Side-chain swaps in an antibody Fv against UPF0248 protein DRO12_01760

An isoleucine on a strand sits at the center of this site, touched by both antibody chains and surrounded by leucines, arginines and acidic residues. The target is UPF0248 protein DRO12_01760 from a Thermoprotei archaeon, possibly just one domain of it. All structures and effects on binding here are a model's computed guesses, not measurements.

Target sequence: MLKGKTMREAINSILWNQRESKERYSLLVLDRFDGIIEIPLREVERVDRGYIYFRDPPGKFIPIHRVRAILKDGEIVWSRRKST

Starting Fv: VH: QVQLVQSGAEVKKPGSSVKVSCKASGGLISYDAVSWVRQAPGQGLEWMGWILLLLDMINYAQKFQGRVIITADESSNTAYMELNSLKSEDTAVYYCAKAELVRNPSGTYRLRMDKDIWGQGTMVTVSS VL: DIVLTQTPLSLPVSLGDQASISCRSSQSLVLSDGNSYLHWYLQKPGQSPKLLIYKASNRFSGVPDRFSGSGSGTDFTLKISRVEAEDLGVYFCSQLDLLLPITFGAGTKLELK

Predicted starting complex, target first:
Amino acid sequence: MLKGKTMREAINSILWNQRESKERYSLLVLDRFDGIIEIPLREVERVDRGYIYFRDPPGKFIPIHRVRAILKDGEIVWSRRKST
Amino acid sequence: QVQLVQSGAEVKKPGSSVKVSCKASGGLISYDAVSWVRQAPGQGLEWMGWILLLLDMINYAQKFQGRVIITADESSNTAYMELNSLKSEDTAVYYCAKAELVRNPSGTYRLRMDKDIWGQGTMVTVSS
Amino acid sequence: DIVLTQTPLSLPVSLGDQASISCRSSQSLVLSDGNSYLHWYLQKPGQSPKLLIYKASNRFSGVPDRFSGSGSGTDFTLKISRVEAEDLGVYFCSQLDLLLPITFGAGTKLELK
Repeated sequence: MLKGKTMREAINSILWNQRESKERYSLLVLDRFDGIIEIPLREVERVDRGYIYFRDPPGKFIPIHRVRAILKDGEIVWSRRKST
Repeated sequence: QVQLVQSGAEVKKPGSSVKVSCKASGGLISYDAVSWVRQAPGQGLEWMGWILLLLDMINYAQKFQGRVIITADESSNTAYMELNSLKSEDTAVYYCAKAELVRNPSGTYRLRMDKDIWGQGTMVTVSS
Repeated sequence: DIVLTQTPLSLPVSLGDQASISCRSSQSLVLSDGNSYLHWYLQKPGQSPKLLIYKASNRFSGVPDRFSGSGSGTDFTLKISRVEAEDLGVYFCSQLDLLLPITFGAGTKLELK
């Protein structure tokens, strides 16, 4: 499904797919204070080559490499682990 | 019942390298953080680094940065710690320890602290 | 790096005594969930460390209730209400965090007088 995509491609494929519900997805993100946190994908406004931009607070962004996995319904569907 | 079984004791010369294995049973190594800790004779515990293979995350203690390589092999369910350029002060028992990465209600992930699994230890002796 | 300072380094006791061990952190161990991520281990000769108390005050499975942990932030205490022979050994405090180096206190040797 998302296998073989970069993190940016995987996120964008969900964001632009009108048949997918963004509410089912979340991101595991490296946070400098809380370790790894889960952020609902509905909070993501857009993604470019270097960053993920959030709706709230306006102007919030993080480096895309801090996103370590994508969850769908609580299950990992994309991760940064080495290819199998 | 989860167990970690480490490779056997080794005697090494200064300047050489050692690679200690830590094989898990009863759980998958790829979903857990595996930490490496050493203890010189009569001394306290010293953290060396950890790996969380699922998220491709590795963190080394500053003291060992550049000398230690921590890896994991999902197919054999085994973590490894390699220490290079050995010195006599590297003589120690080397432990692996495993913890699960769990989500708490706030949406943060932390190591599962109500379960603490250590390998039996591997004695590495560095002598001329 | 977080420095954990244990006192005392040696604690001679008689069986049945109350024992108290202190661990002080160079910075707060409170994370966003409000918990202090300070843990206590007991290590007996020839054995790996065994977890006693996690997150400052929670007893690990199978740990007798004569062990209690307290404290928050930077100052922590492990108490043993009535020391038994099986409690002798070296006690370490430790902090664990995905983002920070894991560190250990120097240890407190609980030994018979």

Numbering runs sequentially along each chain. Each mutant is compared with the parent sequence, meaning the best design so far.

The first mutant is L to Y at heavy-chain position 52, in CDR-H2, where the leucine only grazes target I36. The swap is predicted to be neutral and is not kept. The tyrosine finds no lasting contact, and heavy-chain L55 loses touch with I36.

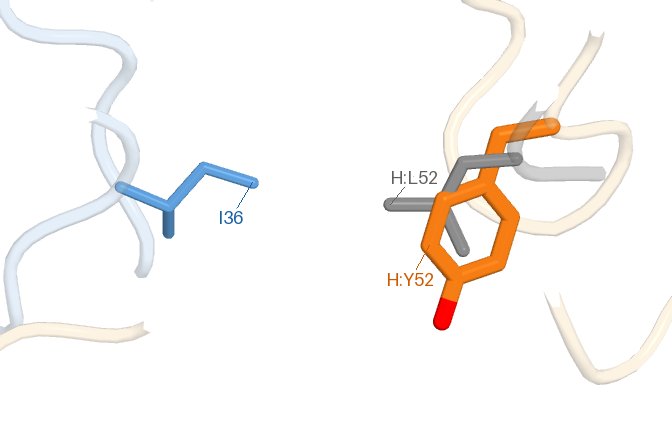
Heavy-chain L to Y at position 52 near target I36, with the old side chain gray, the new one orange and target residues blue. The close-ups each come from a single predicted structure, whose polar contacts are dashed; the text follows the consensus of the predictions, so the two can differ.

Next is L to A at light-chain position 99, in CDR-L3. This leucine rests against target L30, R32, F33 and G35. Predicted binding is weaker, so the leucine stays. The model cannot place the mutant reliably, but a methyl group presumably covers too little of that surface.

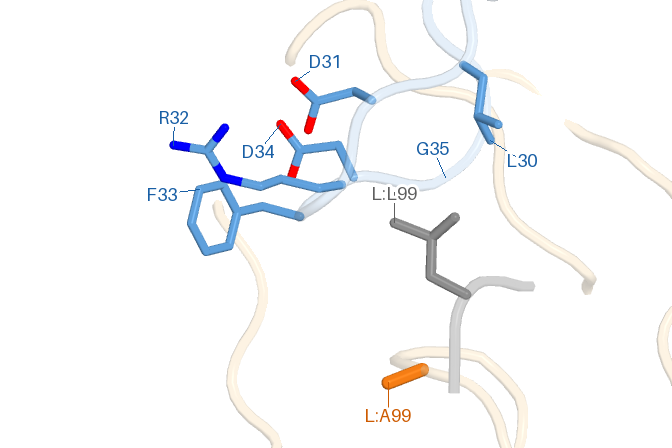
Light-chain L to A at position 99, overlaid on the parent pose, with target L30 through G35.

Back in CDR-H2, take L to I at heavy-chain position 54. The leucine touches target I76 and R81, and its backbone hydrogen-bonds to S79. This is predicted to be beneficial and joins the parent sequence. Isoleucine keeps the hydrogen bond and lies against S79 and R81, although heavy-chain L55 loses I36. Branching nearer the backbone may suit this spot.

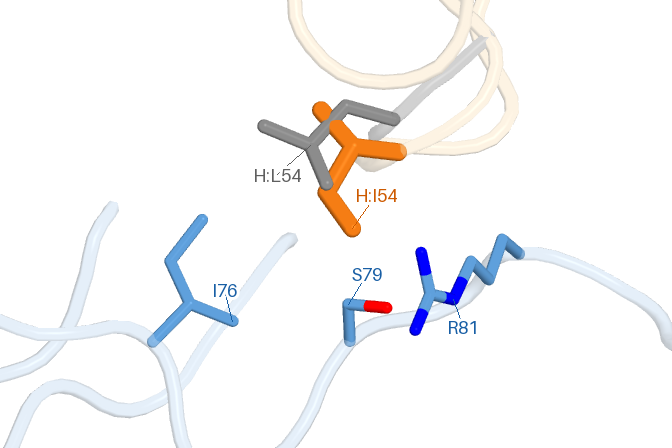
Heavy-chain L to I at position 54, with target I76, S79 and R81.

R to H at heavy-chain position 103 changes a CDR-H3 arginine that lies along target E38 and forms a salt bridge with it. The swap is predicted to be very harmful and is dropped. No reliable pose emerges. Histidine is shorter and mostly uncharged, so it probably cannot replace the ion pair.

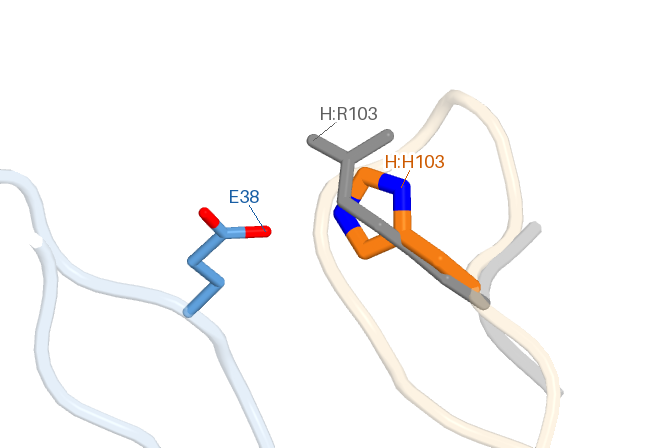
Heavy-chain R to H at position 103, with target E38.

L to F at light-chain position 98 enlarges a CDR-L3 residue that touches target I36. The predicted effect is neutral, and the parent stands. The ring still meets I36, while heavy-chain I54 picks up target I76 and light-chain L99 loses target F33. Either hydrophobic side chain seems adequate.

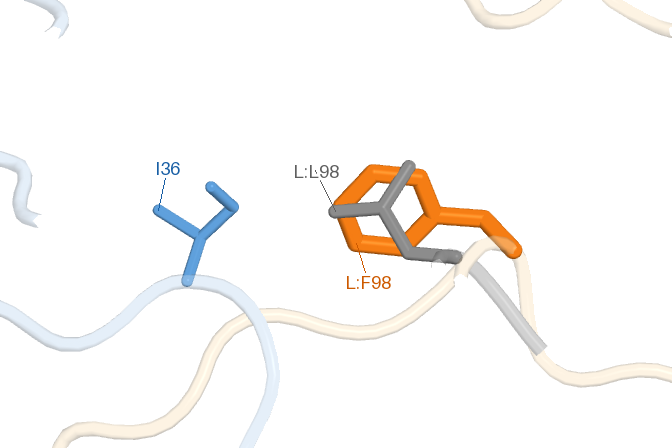
Light-chain L to F at position 98, with target I36.

With R to L at heavy-chain position 103, the partner of target E38 changes again. Predicted binding is much weaker, and the mutant is discarded. Its pose is uncertain, but leucine offers the carboxylate neither charge nor a hydrogen bond.

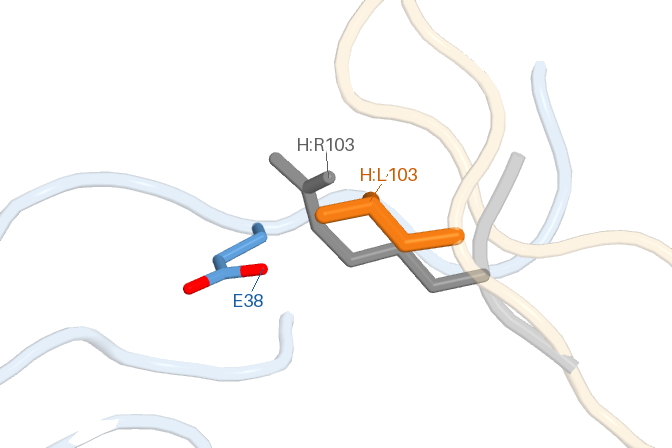
Heavy-chain R to L at position 103, with target E38.

Now consider L to R at heavy-chain position 55. This CDR-H2 leucine leans on target R68 and hydrogen-bonds to it through the backbone. The swap is predicted to be strongly deleterious and is left out. There is no trustworthy pose, though a positive charge beside R68 and its hydrophobic neighbors is a plausible cause.

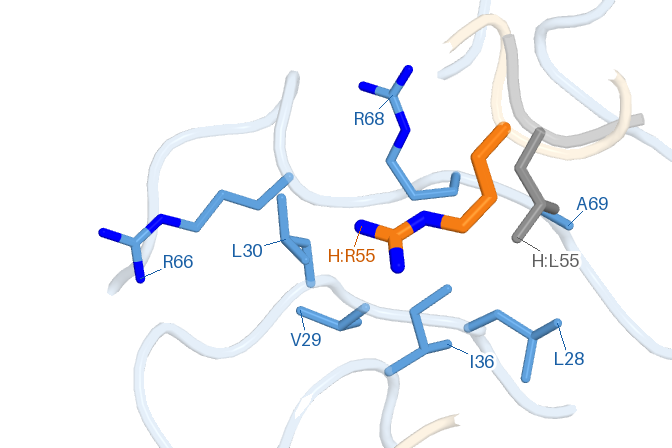
Heavy-chain L to R at position 55, overlaid on the parent pose, with target L28, L30, I36, R66 and R68 among those drawn.

L to E at light-chain position 99 replaces a leucine that, in the current parent, contacts target F33 and G35. Predicted binding is far weaker, so leucine remains. The model settles on no clear arrangement. Together with the alanine mutant, this suggests a need for nonpolar bulk, and nearby target D31 and D34 may also repel a glutamate.

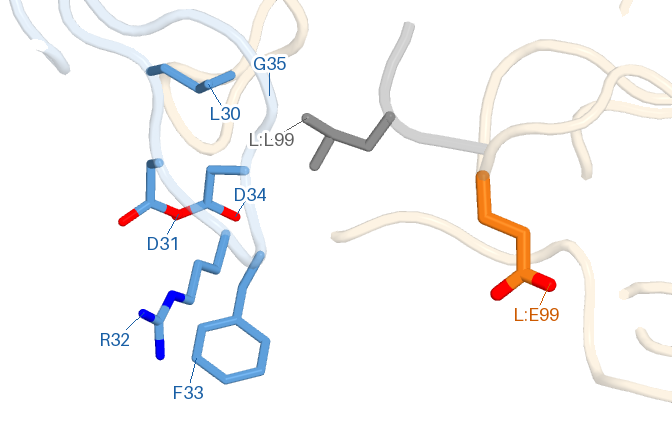
Light-chain L to E at position 99, overlaid on the parent pose, with target L30 through G35.

In CDR-H3, T to I at heavy-chain position 108 alters a threonine that touches target I37. It is predicted to be helpful and is carried forward. The isoleucine sits against target D34 instead, and heavy-chain I54 gains target I76. Extra nonpolar surface may help, but these contacts do not clearly explain the gain.

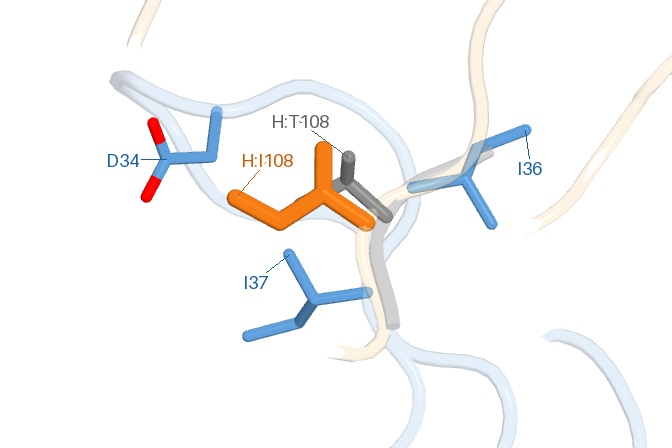
Heavy-chain T to I at position 108, with target D34, I36 and I37.

Next door is G to L at heavy-chain position 107, where glycine makes a backbone-to-backbone hydrogen bond with target E38. Predicted binding is stronger, and the parent sequence takes the swap. Leucine preserves that bond and adds packing against target E38 and P40, apparently covering surface that glycine leaves bare.

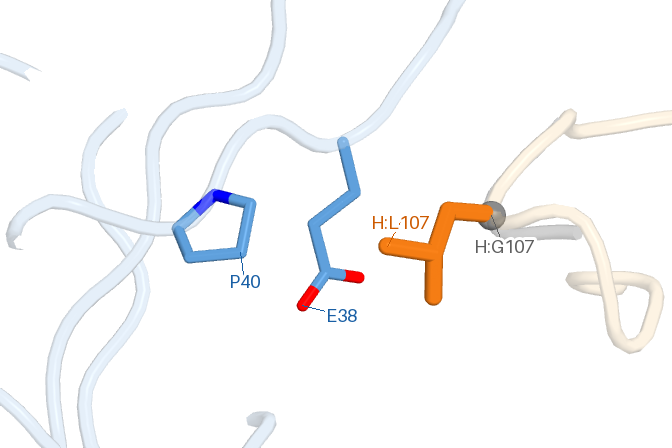
Heavy-chain G to L at position 107, with target E38 and P40.

Y to F at heavy-chain position 109 removes a hydroxyl. The tyrosine lies against target L28 and I36, pairs its backbone with I36, and hydrogen-bonds to E38. The swap is predicted to be deleterious and is not adopted. Phenylalanine retains the packing and backbone bond, but the E38 bond disappears, as does a contact between heavy-chain Y31 and target I76. The hydroxyl is the likely difference.

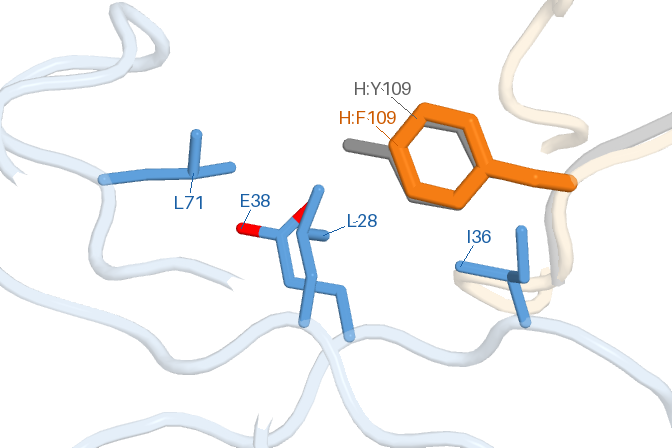
Heavy-chain Y to F at position 109, with target L28, I36, E38 and L71.

R to N at heavy-chain position 103 puts an amide in place of the arginine paired with target E38. This is predicted to be highly deleterious, so arginine stays. Asparagine does hydrogen-bond to E38, while light-chain L99 gains target R32 and heavy-chain L55 loses target L28. A neutral hydrogen bond seems a poor substitute for the salt bridge.

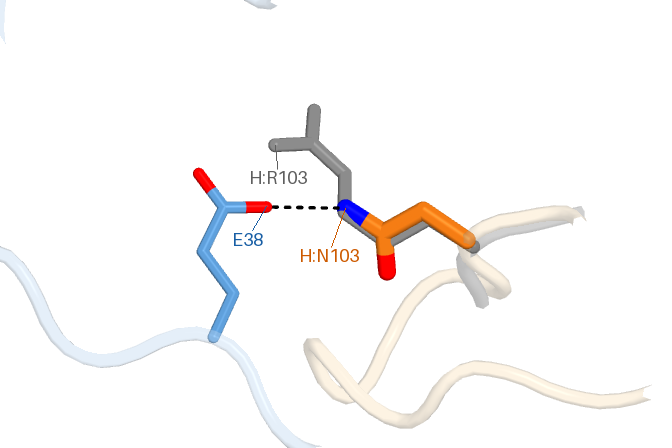
Heavy-chain R to N at position 103, with target E38.

R to Y at heavy-chain position 103 offers target E38 a ring and hydroxyl instead of the salt bridge. Predicted binding falls sharply, and the parent is unchanged. No dependable pose results. All the replacements tried here give up arginine's full positive charge and some of its reach, which probably explains their shared outcome.

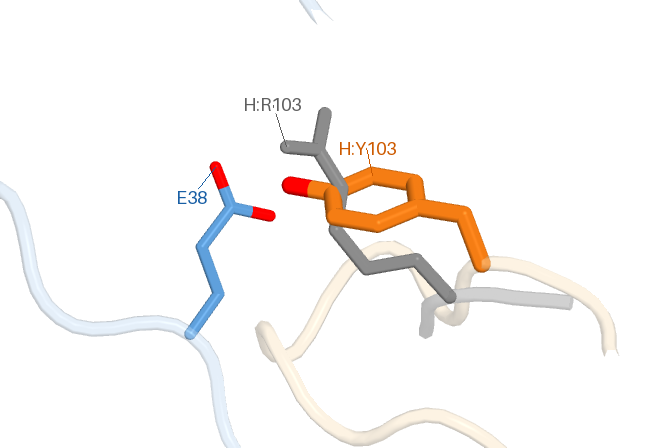
Heavy-chain R to Y at position 103, with target E38.

One mutant combines A to V at heavy-chain position 33, in CDR-H1, with L to S at light-chain position 96, in CDR-L3. Neither original residue consistently touches the target. The pair is predicted to be beneficial, and both enter the parent sequence. The new residues make no lasting target contact either. An effect on loop shape is possible, but the contacts give no explanation, and neither swap can be credited alone.

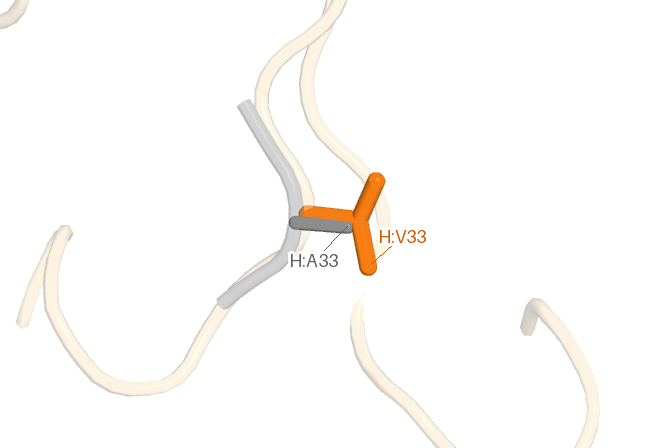
Heavy-chain A to V at position 33, with no target residue close enough to draw.

Another pairs Y to G at heavy-chain position 109 with L to K at light-chain position 98. The tyrosine now touches target L28, I36 and I37 and hydrogen-bonds to I36 and E38, while the leucine touches I36. Together they are predicted to be very harmful, and neither is kept. The pose is unresolved. Losing the ring and putting a charge beside I36 could each contribute.

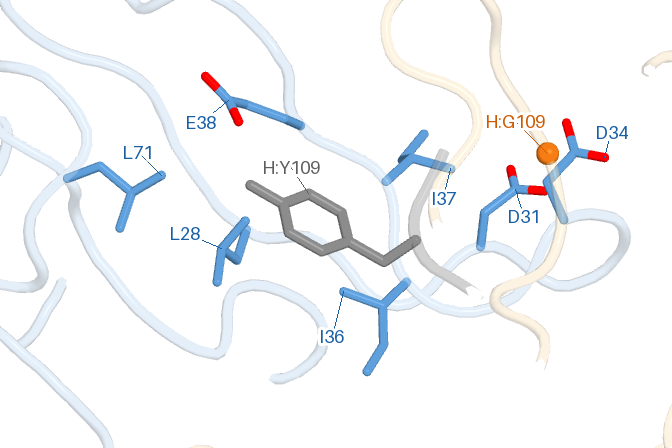
Heavy-chain Y to G at position 109, overlaid on the parent pose, with target L28, I36, I37 and E38 among those drawn.

I to V at heavy-chain position 54 trims a residue that contacts target I76, S79 and R81 and makes backbone hydrogen bonds to the latter two. The change is predicted to be harmless but no improvement, so isoleucine stays. Valine keeps those bonds and the I76 contact while losing the other packing. It shares isoleucine's branching, which may matter more than length.

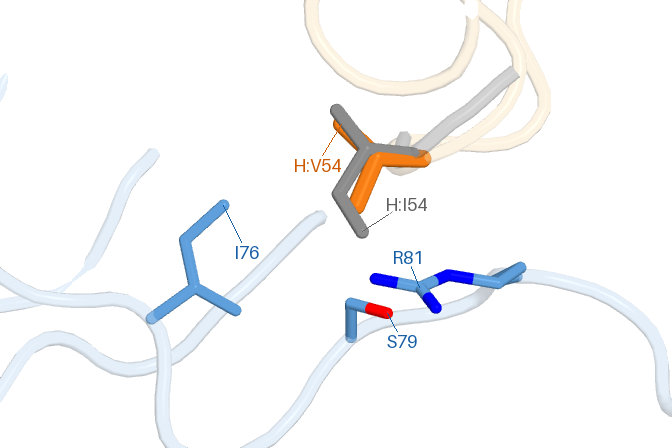
Heavy-chain I to V at position 54, with target I76, S79 and R81.

Then comes L to F at heavy-chain position 55 with D to G at heavy-chain position 56. The leucine touches target L28, I36 and R68, the aspartate touches R80, and both backbones hydrogen-bond to R68. Predicted binding is weaker, and the pair is set aside. Phenylalanine keeps leucine's contacts and adds target A69 and I76, but glycine only brushes R68 and R81. Losing aspartate's interactions could outweigh the added packing, or the ring could fit poorly; this mutant cannot separate the two.

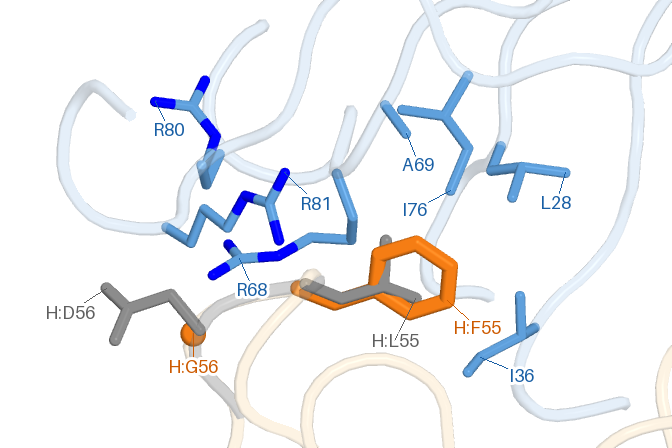
Heavy-chain L to F at position 55 and D to G at position 56, with target L28, I36, R68, A69, I76, R80 and R81.

The best design overall carries heavy-chain V33, I54, L107 and I108 plus light-chain S96. Its predicted binding is much stronger than the starting Fv's, with moderate confidence in the modelled interface.

Final Fv: VH: QVQLVQSGAEVKKPGSSVKVSCKASGGLISYDVVSWVRQAPGQGLEWMGWILLILDMINYAQKFQGRVIITADESSNTAYMELNSLKSEDTAVYYCAKAELVRNPSLIYRLRMDKDIWGQGTMVTVSS VL: DIVLTQTPLSLPVSLGDQASISCRSSQSLVLSDGNSYLHWYLQKPGQSPKLLIYKASNRFSGVPDRFSGSGSGTDFTLKISRVEAEDLGVYFCSQSDLLLPITFGAGTKLELK

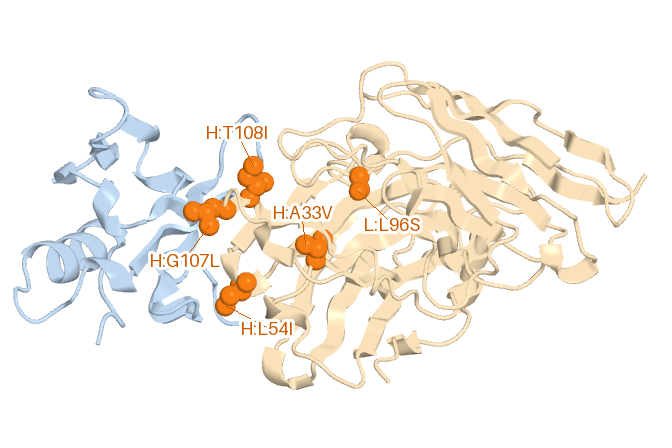
The final complex, with the target pale blue, the Fv pale orange and side chains that differ from the start as orange spheres.

The predictions favor a binder that pairs its CDR-H3 backbone with target I36 and E38, and meets the E38 side chain with heavy-chain R103 and the hydroxyl of heavy-chain Y109. Around that, they favor aliphatic side chains: heavy-chain L107 over target P40, heavy-chain I108 beside target D34 and I37, and a beta-branched residue at heavy-chain 54 near target I76 and S79. The hydrophobic patch of target L28, L30 and I36 suits leucines at heavy-chain 55 and light-chain 99, with leucine or phenylalanine at light-chain 98. Heavy-chain D56 and E74 face target R80 and R81, though neither is tested alone. The changes to avoid are removing the arginine opposite target E38, dropping the tyrosine hydroxyl, shrinking light-chain L99, and putting a charge at heavy-chain 55 or light-chain 99.